Designing a minibinder against the helical face of a bacterial ScpB protein

The target is the bacterial Segregation and condensation protein B (ScpB), or perhaps one domain of it, a partner of the SMC complex that helps organize and segregate chromosomes. The surface covered by the binder is mostly helical. Its middle is oily, built from isoleucine, leucine, valine and methionine side chains, while acidic and basic residues sit around it, and a strand region with exposed threonines lies to one side. The binder is a 76-residue minibinder with three helices. No experiment stands behind the structures or the binding outcomes described here; all of them are computed predictions.

Target sequence: MDNHGILESLLFTAGDEGLDEKQLLEILDISKDQLVELIENYSSHGLIIQRFGTTYVLTTKKEAATYIEQLIEQKSQMKLSQAAMEVLSIIAYNQPLSRSDIELIRSIKFRMVRSRH
Starting binder sequence: MTRMERFQEILRAQGENGARVELSMFRSVEQAEDAYEAAKFILRAVRNVLHDEPELERNARDLVDKAGEALEEARR

Predicted structure:
Amino acid sequence: MDNHGILESLLFTAGDEGLDEKQLLEILDISKDQLVELIENYSSHGLIIQRFGTTYVLTTKKEAATYIEQLIEQKSQMKLSQAAMEVLSIIAYNQPLSRSDIELIRSIKFRMVRSRH
Amino acid sequence: MTRMERFQEILRAQGENGARVELSMFRSVEQAEDAYEAAKFILRAVRNVLHDEPELERNARDLVDKAGEALEEARR
């Protein structure tokens, strides 16, 4: 298997977390310039390689976005509880917090409860 | 409102307010786990649907990190 196939296989295995540039250079035993060339020459029917910071992630082409959005909108396909989404909304709105904001959050009764299962 | 529209609203609020997660926001470890999984799903959605939104992607990564920190604290 050539370096193109190895790179694709590594990124597929890493999933959403991706792989850091240093990890890829070490595993492939190549230079940074060689890695950049592999990334730039990557070609597939539906996948691309994106870079976020120093991390490379195998993602999908822009042309697939509308189909992937339809998949995401199917509630039965991905389980996202309304409670989890509400918690994430509260997290997103809580910085910076005043003491009044903290008391309001407490009146909604979101509290940590340790569960032993 | 679509799931993608809801995700974008959360991420824009995240960017404007900065992320901070307190353990008092969760009722249980299970709720913290669910929030962490939801944050990871939002990041994946942004990366595969919203290709030219680097700020939303950064905000989604930060939300995952904060939800993960909260989950670690809940488990202690």
């Amino acid at each position: 298997m050539d370096n193109h196939g190895i790179l694709e296989s590594l990124l597929f295995t890493a999933g959403d977390e991706g792989l850091d540039e240093k990890q890829l250079l070490e595993i492939l035993d190549i230079s940074k310039d060689q890695l950049v060339e592999l990334i730039e020459n990557y070609s597939s029917h539906g996948l691309i390689i994106q870079r976020f910071g120093t991390t490379y992630v195998l993602t999908t082409k822009k042309e697939a976005a509308t189909y992937i959005e339809q998949l995401i909108e199917q509630k039965s396909q991905m389980k996202l509880s309304q409670a989890a989404m509400e918690v994430l909304s509260i997290i997103a709105y809580n910085q910076p917090l005043s003491r009044s904001d903290i008391e309001l959050i407490r009146s909604i009764k979101f509290r940590m409860v340790r569960s032993r299962h | 409102m679509t799931r993608m529209e809801r995700f974008q609203e959360i991420l824009r609020a995240q960017g404007e307010n900065g992320a901070r997660v307190e353990l008092s926001m969760f009722r249980s470890v299970e709720q913290a786990e669910d929030a962490y999984e939801a944050a990871k799903f939002i990041l994946r959605a942004v990366r595969n649907v919203l290709h030219d939104e680097p700020e939303l992607e950064r905000n989604a990564r930060d939300l995952v990190d904060k939800a993960g920190e909260a989950l670690e604290e809940a488990r202690r």

In the starting model, binder Phe7 and Phe41 covered the oily middle around target Leu80, Met85, Ile72 and Met78. Binder Arg44 formed a salt bridge with target Asp16, and binder Asn48 and His51 hydrogen-bonded to target Thr60. Every mutation below is in the binder, and each trial was compared with the best design so far.

Trial 1. The mutation was Q14I, in the first helix. Gln14 packed on target Ala92, offering a polar side chain to a nonpolar neighbor. What Q14I did to predicted binding, relative to the starting design, was improve it, so Ile14 was carried forward. Ile14 still packed on Ala92, although the whole pose shifted and binder Asn17 lost its packing on target Tyr93 and Gln95. A likely reason is that an oily side chain suits this nonpolar spot better.

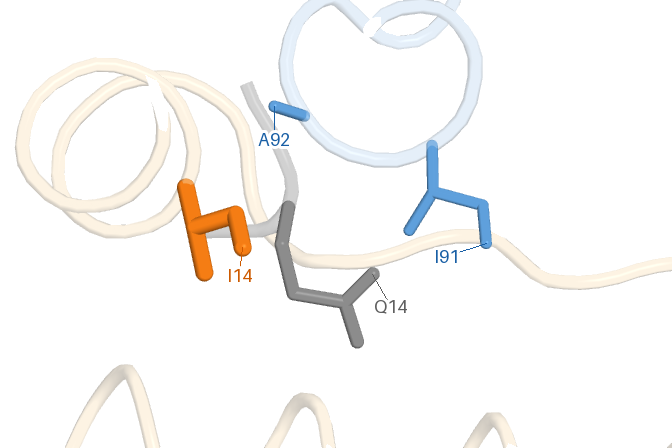
Close-up of Q14I near target Ile91 and Ala92, with the old side chain in gray, the new one in orange and the target's residues in blue. Only one of the repeated predictions is pictured each time, with dashes for its possible hydrogen bonds; some don't hold up in repeat predictions, and the text doesn't count them.

Trial 2. Three mutations came together: F7M/N48L/R61N. Phe7, in the first helix, packed on target Leu80 and Met85. Asn48, in the second, hydrogen-bonded to the side chain and backbone of target Thr60 and also packed on Ile68. Arg61, in the third, only grazed target Phe52. Under F7M/N48L/R61N, the predicted affinity moved sharply downward, and the best design so far was kept. Met7 made only light contact with Ile72 and Leu80, Leu48 kept its packing but no hydrogen bond, and Asn61 had no steady contact. Leucine cannot hydrogen-bond through its side chain, which may have contributed, but the three effects cannot be separated.

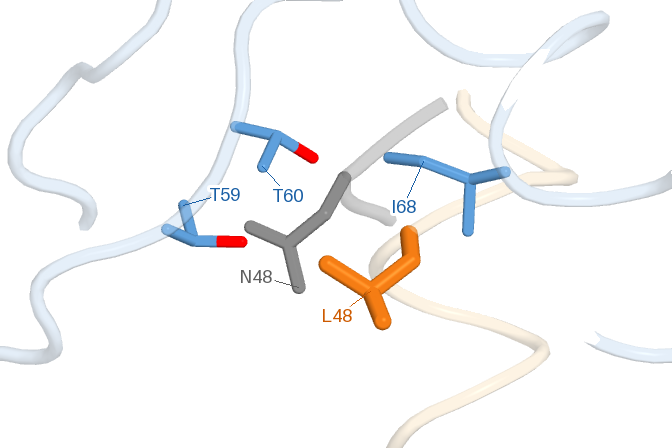
Close-up of N48L near target Thr59, Thr60 and Ile68.

Trial 3. The mutations were E9Y/A13L/V49W. Glu9 and Ala13 sat in the first helix, Glu9 brushing target Tyr93 and Ala13 packing on Ala92 and Tyr93. Val49, at the end of the second helix, packed on target Ile68 and Glu69. It was E9Y/A13L/V49W whose computed consequences came next: binding worsened greatly, and the mutations were dropped. The model gave no trustworthy placement for this variant, so its new contacts cannot be read. All three side chains grew, and crowding is a possible cause.

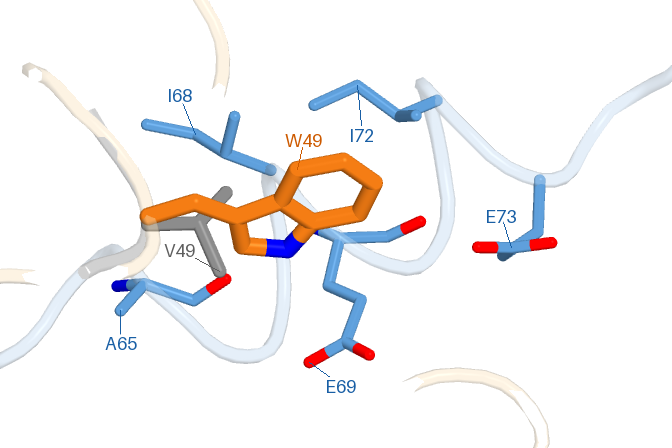
V49W laid onto the earlier design's pose, near target Ala65, Ile68, Glu69, Ile72 and Glu73.

Trial 4. The mutations were F7Y/M25Q/A67L. Phe7 packed on target Leu80 and Met85, Met25 in a loop packed on Ile90 and Ile91, and Ala67 in the third helix had no steady target contact. Regarding the target, the F7Y/M25Q/A67L variant was predicted to be a better binder than the best design so far, and all three mutations were carried forward. Tyr7 kept both of Phe7's contacts, Gln25 touched Ile91 and Gln95 only lightly, and Leu67 brushed Leu88 and Ile91. Binder Arg3 also gained a hydrogen bond to the backbone of target Lys75. Tyr7 preserved the aromatic ring over the oily patch, but the gain cannot be assigned to any one mutation.

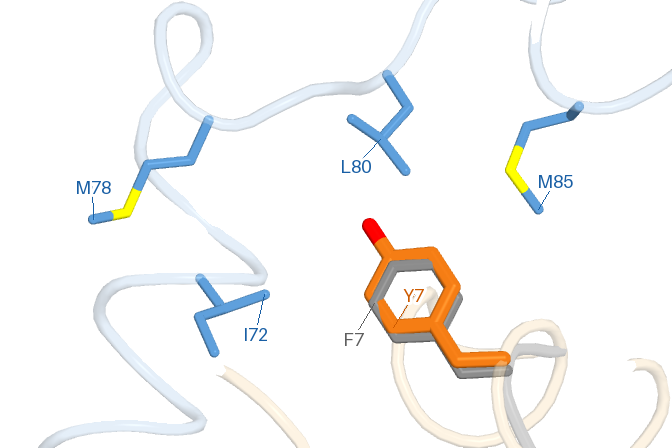
Close-up of F7Y near target Ile72, Met78, Leu80 and Met85.

Trial 5. The single mutation was F41I, in the second helix. Phe41 packed on target Ile72, Met78 and Leu80. F41I against the target: predicted unfavorable, by a plain margin, so Phe41 stayed. Ile41 still packed on Met78 and Leu80 but no longer on Ile72. The smaller, non-aromatic side chain probably covered less of the oily patch.

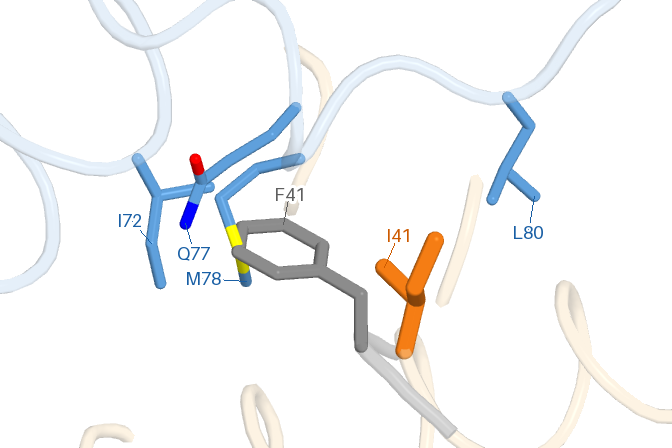
Close-up of F41I near target Ile72, Gln77, Met78 and Leu80.

Trial 6. The mutations were T2S/Q31E/L50R. Thr2, near the start of the chain, packed on target Glu73; Gln31, in the second helix, packed on Val87; and Leu50, in the loop after that helix, had no steady target contact. Computed for T2S/Q31E/L50R: tighter binding to the target, and all three mutations were carried forward. Ser2 now only brushed Glu73, Glu31 still packed on Val87, and Arg50 formed a salt bridge with target Glu69. That pairing of opposite charges is the likeliest contributor, though no variant tested it alone.

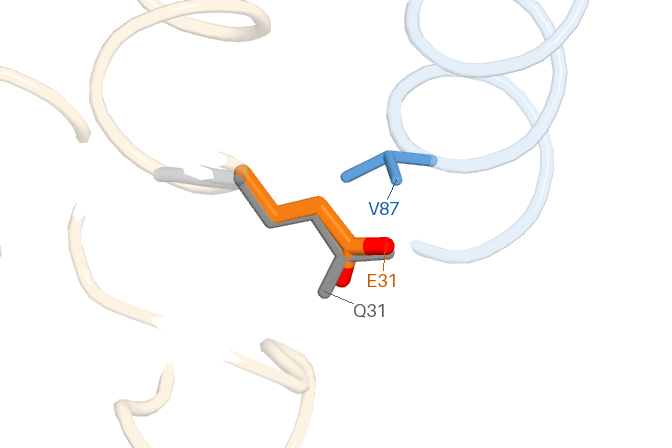
Close-up of Q31E near target Val87, with the old binder laid onto the new pose.

Trial 7. The mutations were R6I/R20F/H51D. Arg6, in the first helix, packed on target Met85, and Arg20, in a loop, packed on Pro96. His51, in the loop after the second helix, hydrogen-bonded to the backbone of Thr60 and packed on Lys62. What R6I/R20F/H51D did to predicted binding, relative to the best design so far, was reduce it greatly, and nothing was kept. No reliable pose emerged, so the contacts do not explain the loss.

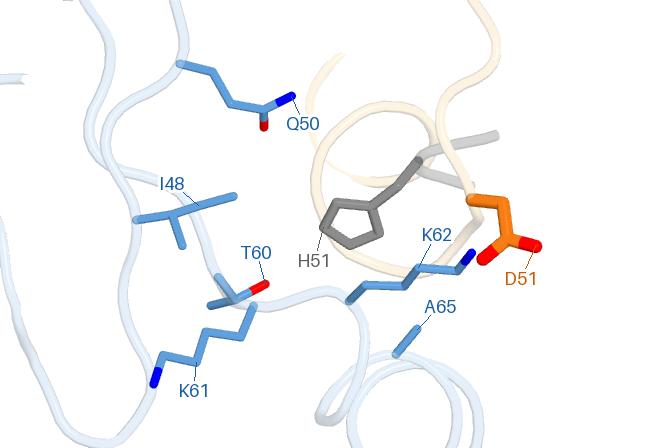
H51D laid onto the earlier design's pose, near target Ile48, Gln50, Thr60, Lys61, Lys62 and Ala65.

Trial 8. The mutations were V21I/R27K/R47Y. Val21 and Arg27 lay in the loop between the first two helices, Val21 packing on target Ile91 and Arg27 grazing Val113. Arg47, in the second helix, hydrogen-bonded to the backbone of target Asp16 and packed on Phe52. Under V21I/R27K/R47Y, the modelled affinity moved far downward, and the best design so far stood. Ile21 kept its contact and Lys27 lost its own. Tyr47 kept the hydrogen bond and packed more widely, on Asp16, Phe52, Val57 and Thr59. Losing arginine's positive charge beside Asp16 may have cost more than the added packing returned.

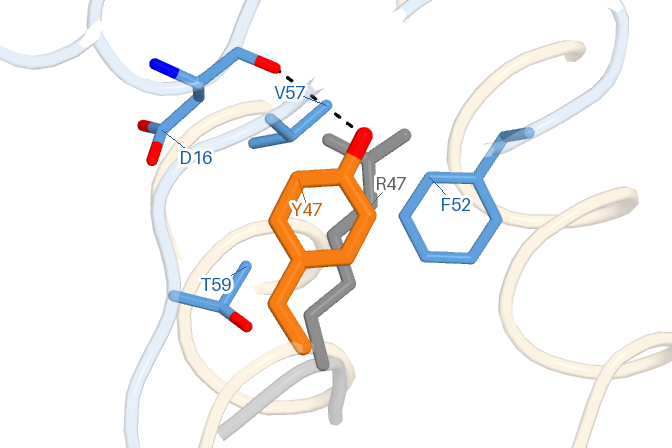
Close-up of R47Y near target Asp16, Phe52, Val57 and Thr59.

Trial 9. The mutations were F26L/D34P/I42M. Phe26, in the loop, packed on target Val87 and Ile91. Asp34 and Ile42 were in the second helix, Asp34 touching Ala84 lightly and Ile42 packing on Leu80. It was F26L/D34P/I42M whose predicted effect was then scored: binding worsened greatly, and none was kept. Leu26 held only Ile91, Pro34 packed on Ile105 and Ile108, and Met42 moved to Met85. Proline fits poorly inside a helix, which may have disturbed the second one.

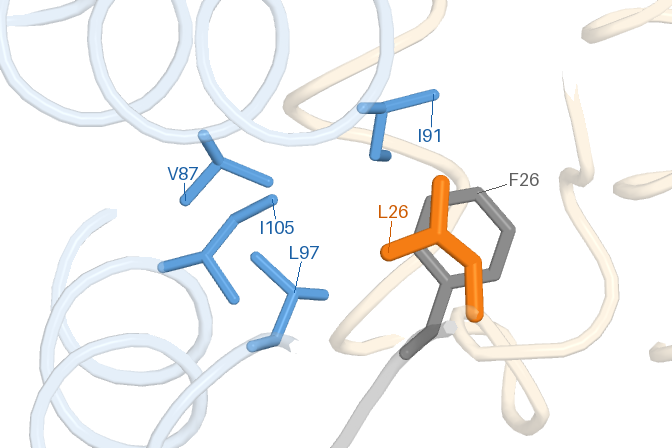
Close-up of F26L near target Val87, Ile91, Leu97 and Ile105, with the old binder laid onto the new pose.

Trial 10. The single mutation was H51T. His51 hydrogen-bonded to the backbone of target Thr60 and packed on Lys62. Regarding the target, the H51T variant was predicted to be a far worse binder than the best design so far, and His51 stayed. Thr51 had no steady target contact, and binder Arg50 exchanged its salt bridge with Glu69 for a hydrogen bond to the backbone of Thr60. Threonine is probably too short to replace histidine here.

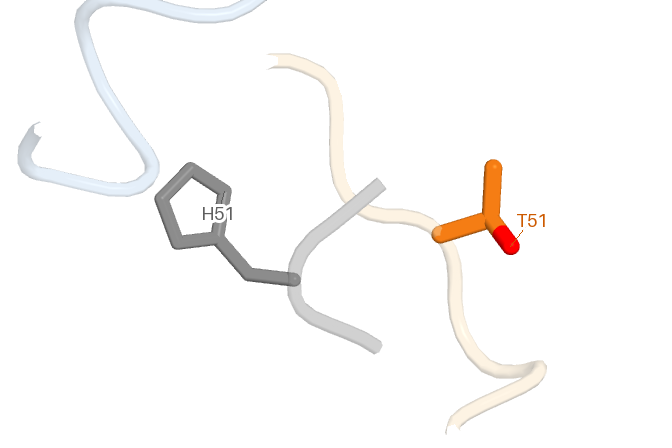
Close-up of H51T with the old binder laid onto the new pose, where no target residue is close enough to be drawn.

Trial 11. The single mutation was A35M, in the second helix. Ala35 packed on target Val87. A35M against the target: strongly unfavorable by prediction, so alanine was retained. Met35 packed on Ala84, Val87 and Leu88, yet binder Ile14 and Val21 lost their packing on Ile91, and Glu31 lost Val87. The larger side chain may have pushed its neighbors out of place.

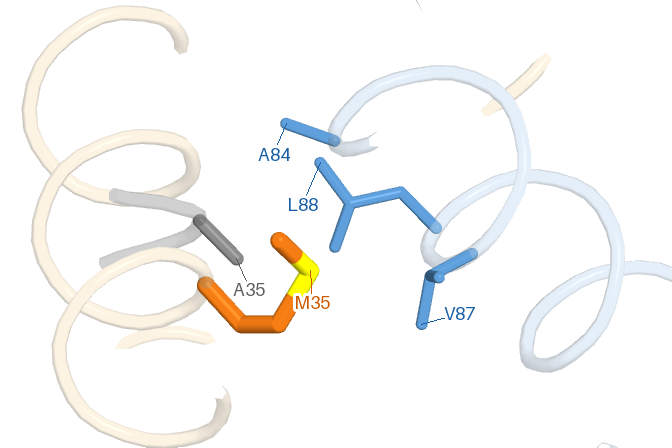
Close-up of A35M near target Ala84, Val87 and Leu88.

Trial 12. The mutations were R3K/N48H/D52N. Arg3, in the first helix, hydrogen-bonded to the backbone of target Ile72 and Lys75 and packed on Ile72, Glu73 and Lys79. Asn48 hydrogen-bonded to Thr60, and Asp52, in a loop, formed a salt bridge with Lys62. Computed for R3K/N48H/D52N: far weaker binding to the target, and the three were dropped. The pose shifted. Lys3 moved to Leu80, His48 hydrogen-bonded to the side chains of Thr59 and Thr60, and Asn52 lost steady contact. Asparagine has no charge to pair with Lys62, one plausible part of the loss.

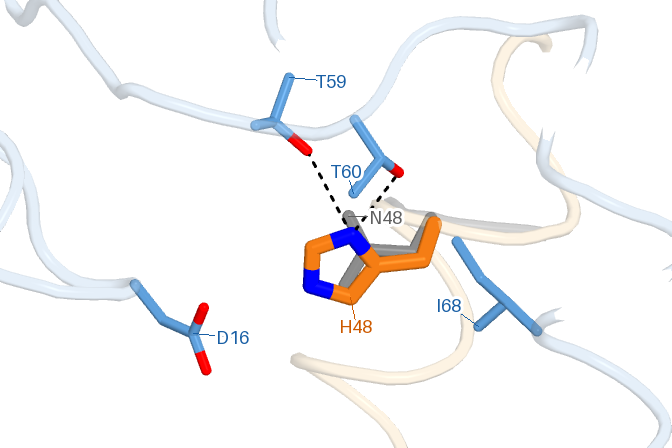
Close-up of N48H near target Asp16, Thr59, Thr60 and Ile68.

Trial 13. The mutations were R3H/V49M/R50H. Arg3 held the backbone of Ile72 and Lys75, Val49 packed on Ile68 and Glu69, and Arg50 formed its salt bridge with Glu69. What R3H/V49M/R50H did to predicted binding, relative to the best design so far, was lower it greatly, and nothing was carried forward. His3 moved to Ser76, Gln77 and Leu80, Met49 added Ile72 to its packing, and His50 had no steady contact. The lost charge pairing with Glu69 may have mattered, but the mutations cannot be separated.

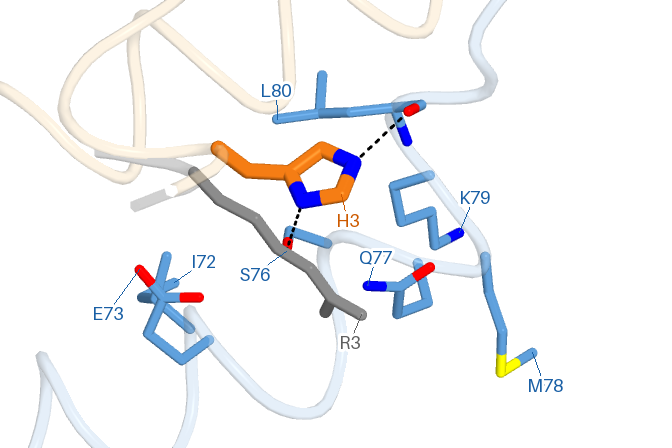
Close-up of R3H near target Ile72, Glu73, Ser76, Gln77, Met78, Lys79 and Leu80.

Trial 14. The single mutation was V49W. Val49 packed on target Ile68 and Glu69. Under V49W, the predicted affinity of the binder moved far downward, and Val49 stayed. Trp49 packed on Glu69 but not Ile68, and its backbone hydrogen-bonded to Lys62. Binder Met4 lost Glu69, and Arg3 lost Lys75 and Lys79. Tryptophan was probably too bulky for this site.

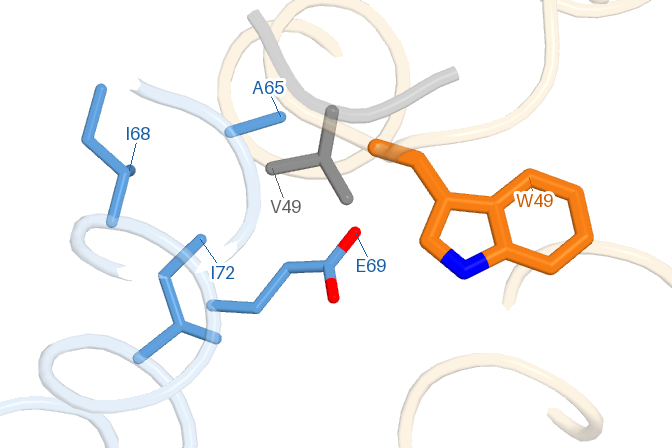
Close-up of V49W near target Ala65, Ile68, Glu69 and Ile72.

Trial 15. The mutations were V21L/Q25R/E57K. Val21 packed on target Ile91, Gln25 touched Ile90 and Ile91 lightly, and Glu57, in the third helix, packed on Phe52. It was V21L/Q25R/E57K whose computed consequences followed: binding worsened plainly, and the best design so far was unchanged. Leu21 and Lys57 kept their contacts, and Arg25 packed on Ile90 and Asn94, while binder Ile14 lost Ile91. These contacts do not clearly explain the result.

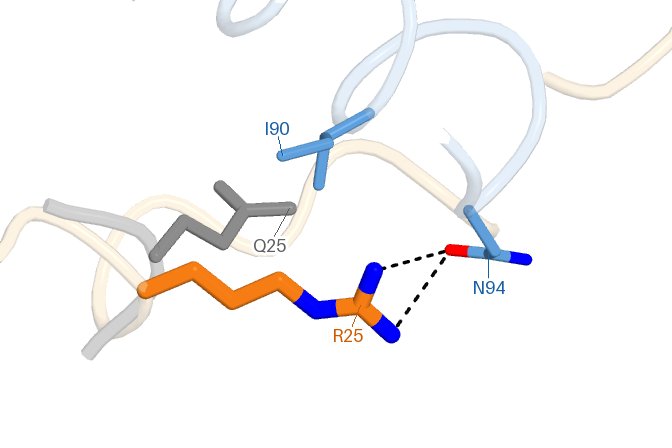
Close-up of Q25R near target Ile90 and Asn94, with the old binder laid onto the new pose.

Trial 16. The single mutation was R47F. Arg47 hydrogen-bonded to the backbone of target Asp16 and packed on Phe52. Regarding the target, the R47F variant was predicted to be a much worse binder than the best design so far, and Arg47 stayed. Phe47 packed on Phe52, Val57 and Thr59 but lost the hydrogen bond. As with tyrosine, the positive charge near Asp16 was gone, which may be the common cause.

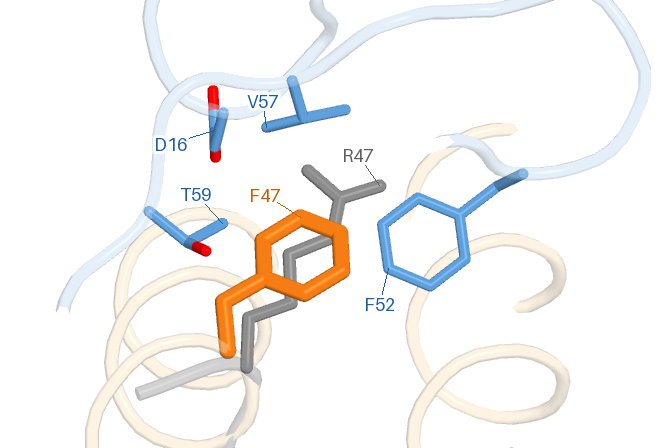
Close-up of R47F near target Asp16, Phe52, Val57 and Thr59.

The overall best was the design from trial 6, carrying T2S, F7Y, Q14I, M25Q, Q31E, L50R and A67L. It was predicted to bind far better than the starting design.

Final binder sequence: MSRMERYQEILRAIGENGARVELSQFRSVEEAEDAYEAAKFILRAVRNVRHDEPELERNARDLVDKLGEALEEARR

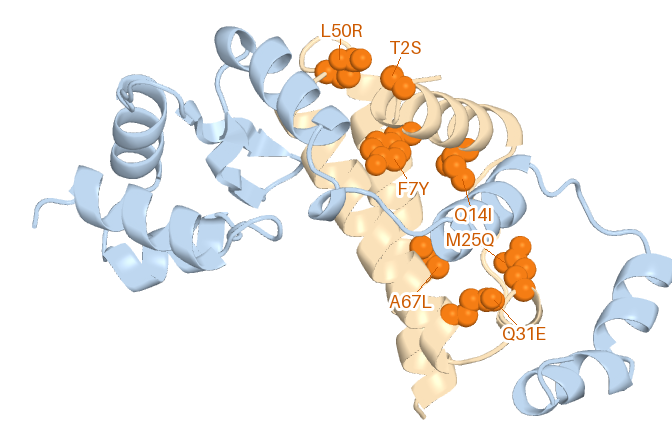
The whole final complex, with the target in pale blue, the binder in pale orange and the side chains that differ from the start as orange spheres.

What this target wants, as far as the predictions go, is an oily center framed by well-placed polar and charged groups. Toward target Ile72, Met78 and Leu80, they favored an aromatic side chain at binder position 41, where isoleucine alone was worse. Position 7 also seemed to prefer an aromatic ring, though its mutations always came in company. Isoleucine suited position 14, beside Ala92.

Near the strand region, the predictions favored arginine at position 47, by Asp16 and Phe52, and histidine at 51, by Thr60 and Lys62. Single replacements at both were far worse. Asparagine at 48, arginine at 3 and 50, and aspartate at 52 also look worth keeping, with less certainty because they were changed only in groups.

Size needs restraint at positions 35 and 49: methionine at the first and tryptophan at the second were each far worse alone, even though methionine added contacts. The predictions advise against trading polar anchors for oily bulk, and against counting new contacts without checking which old ones were lost.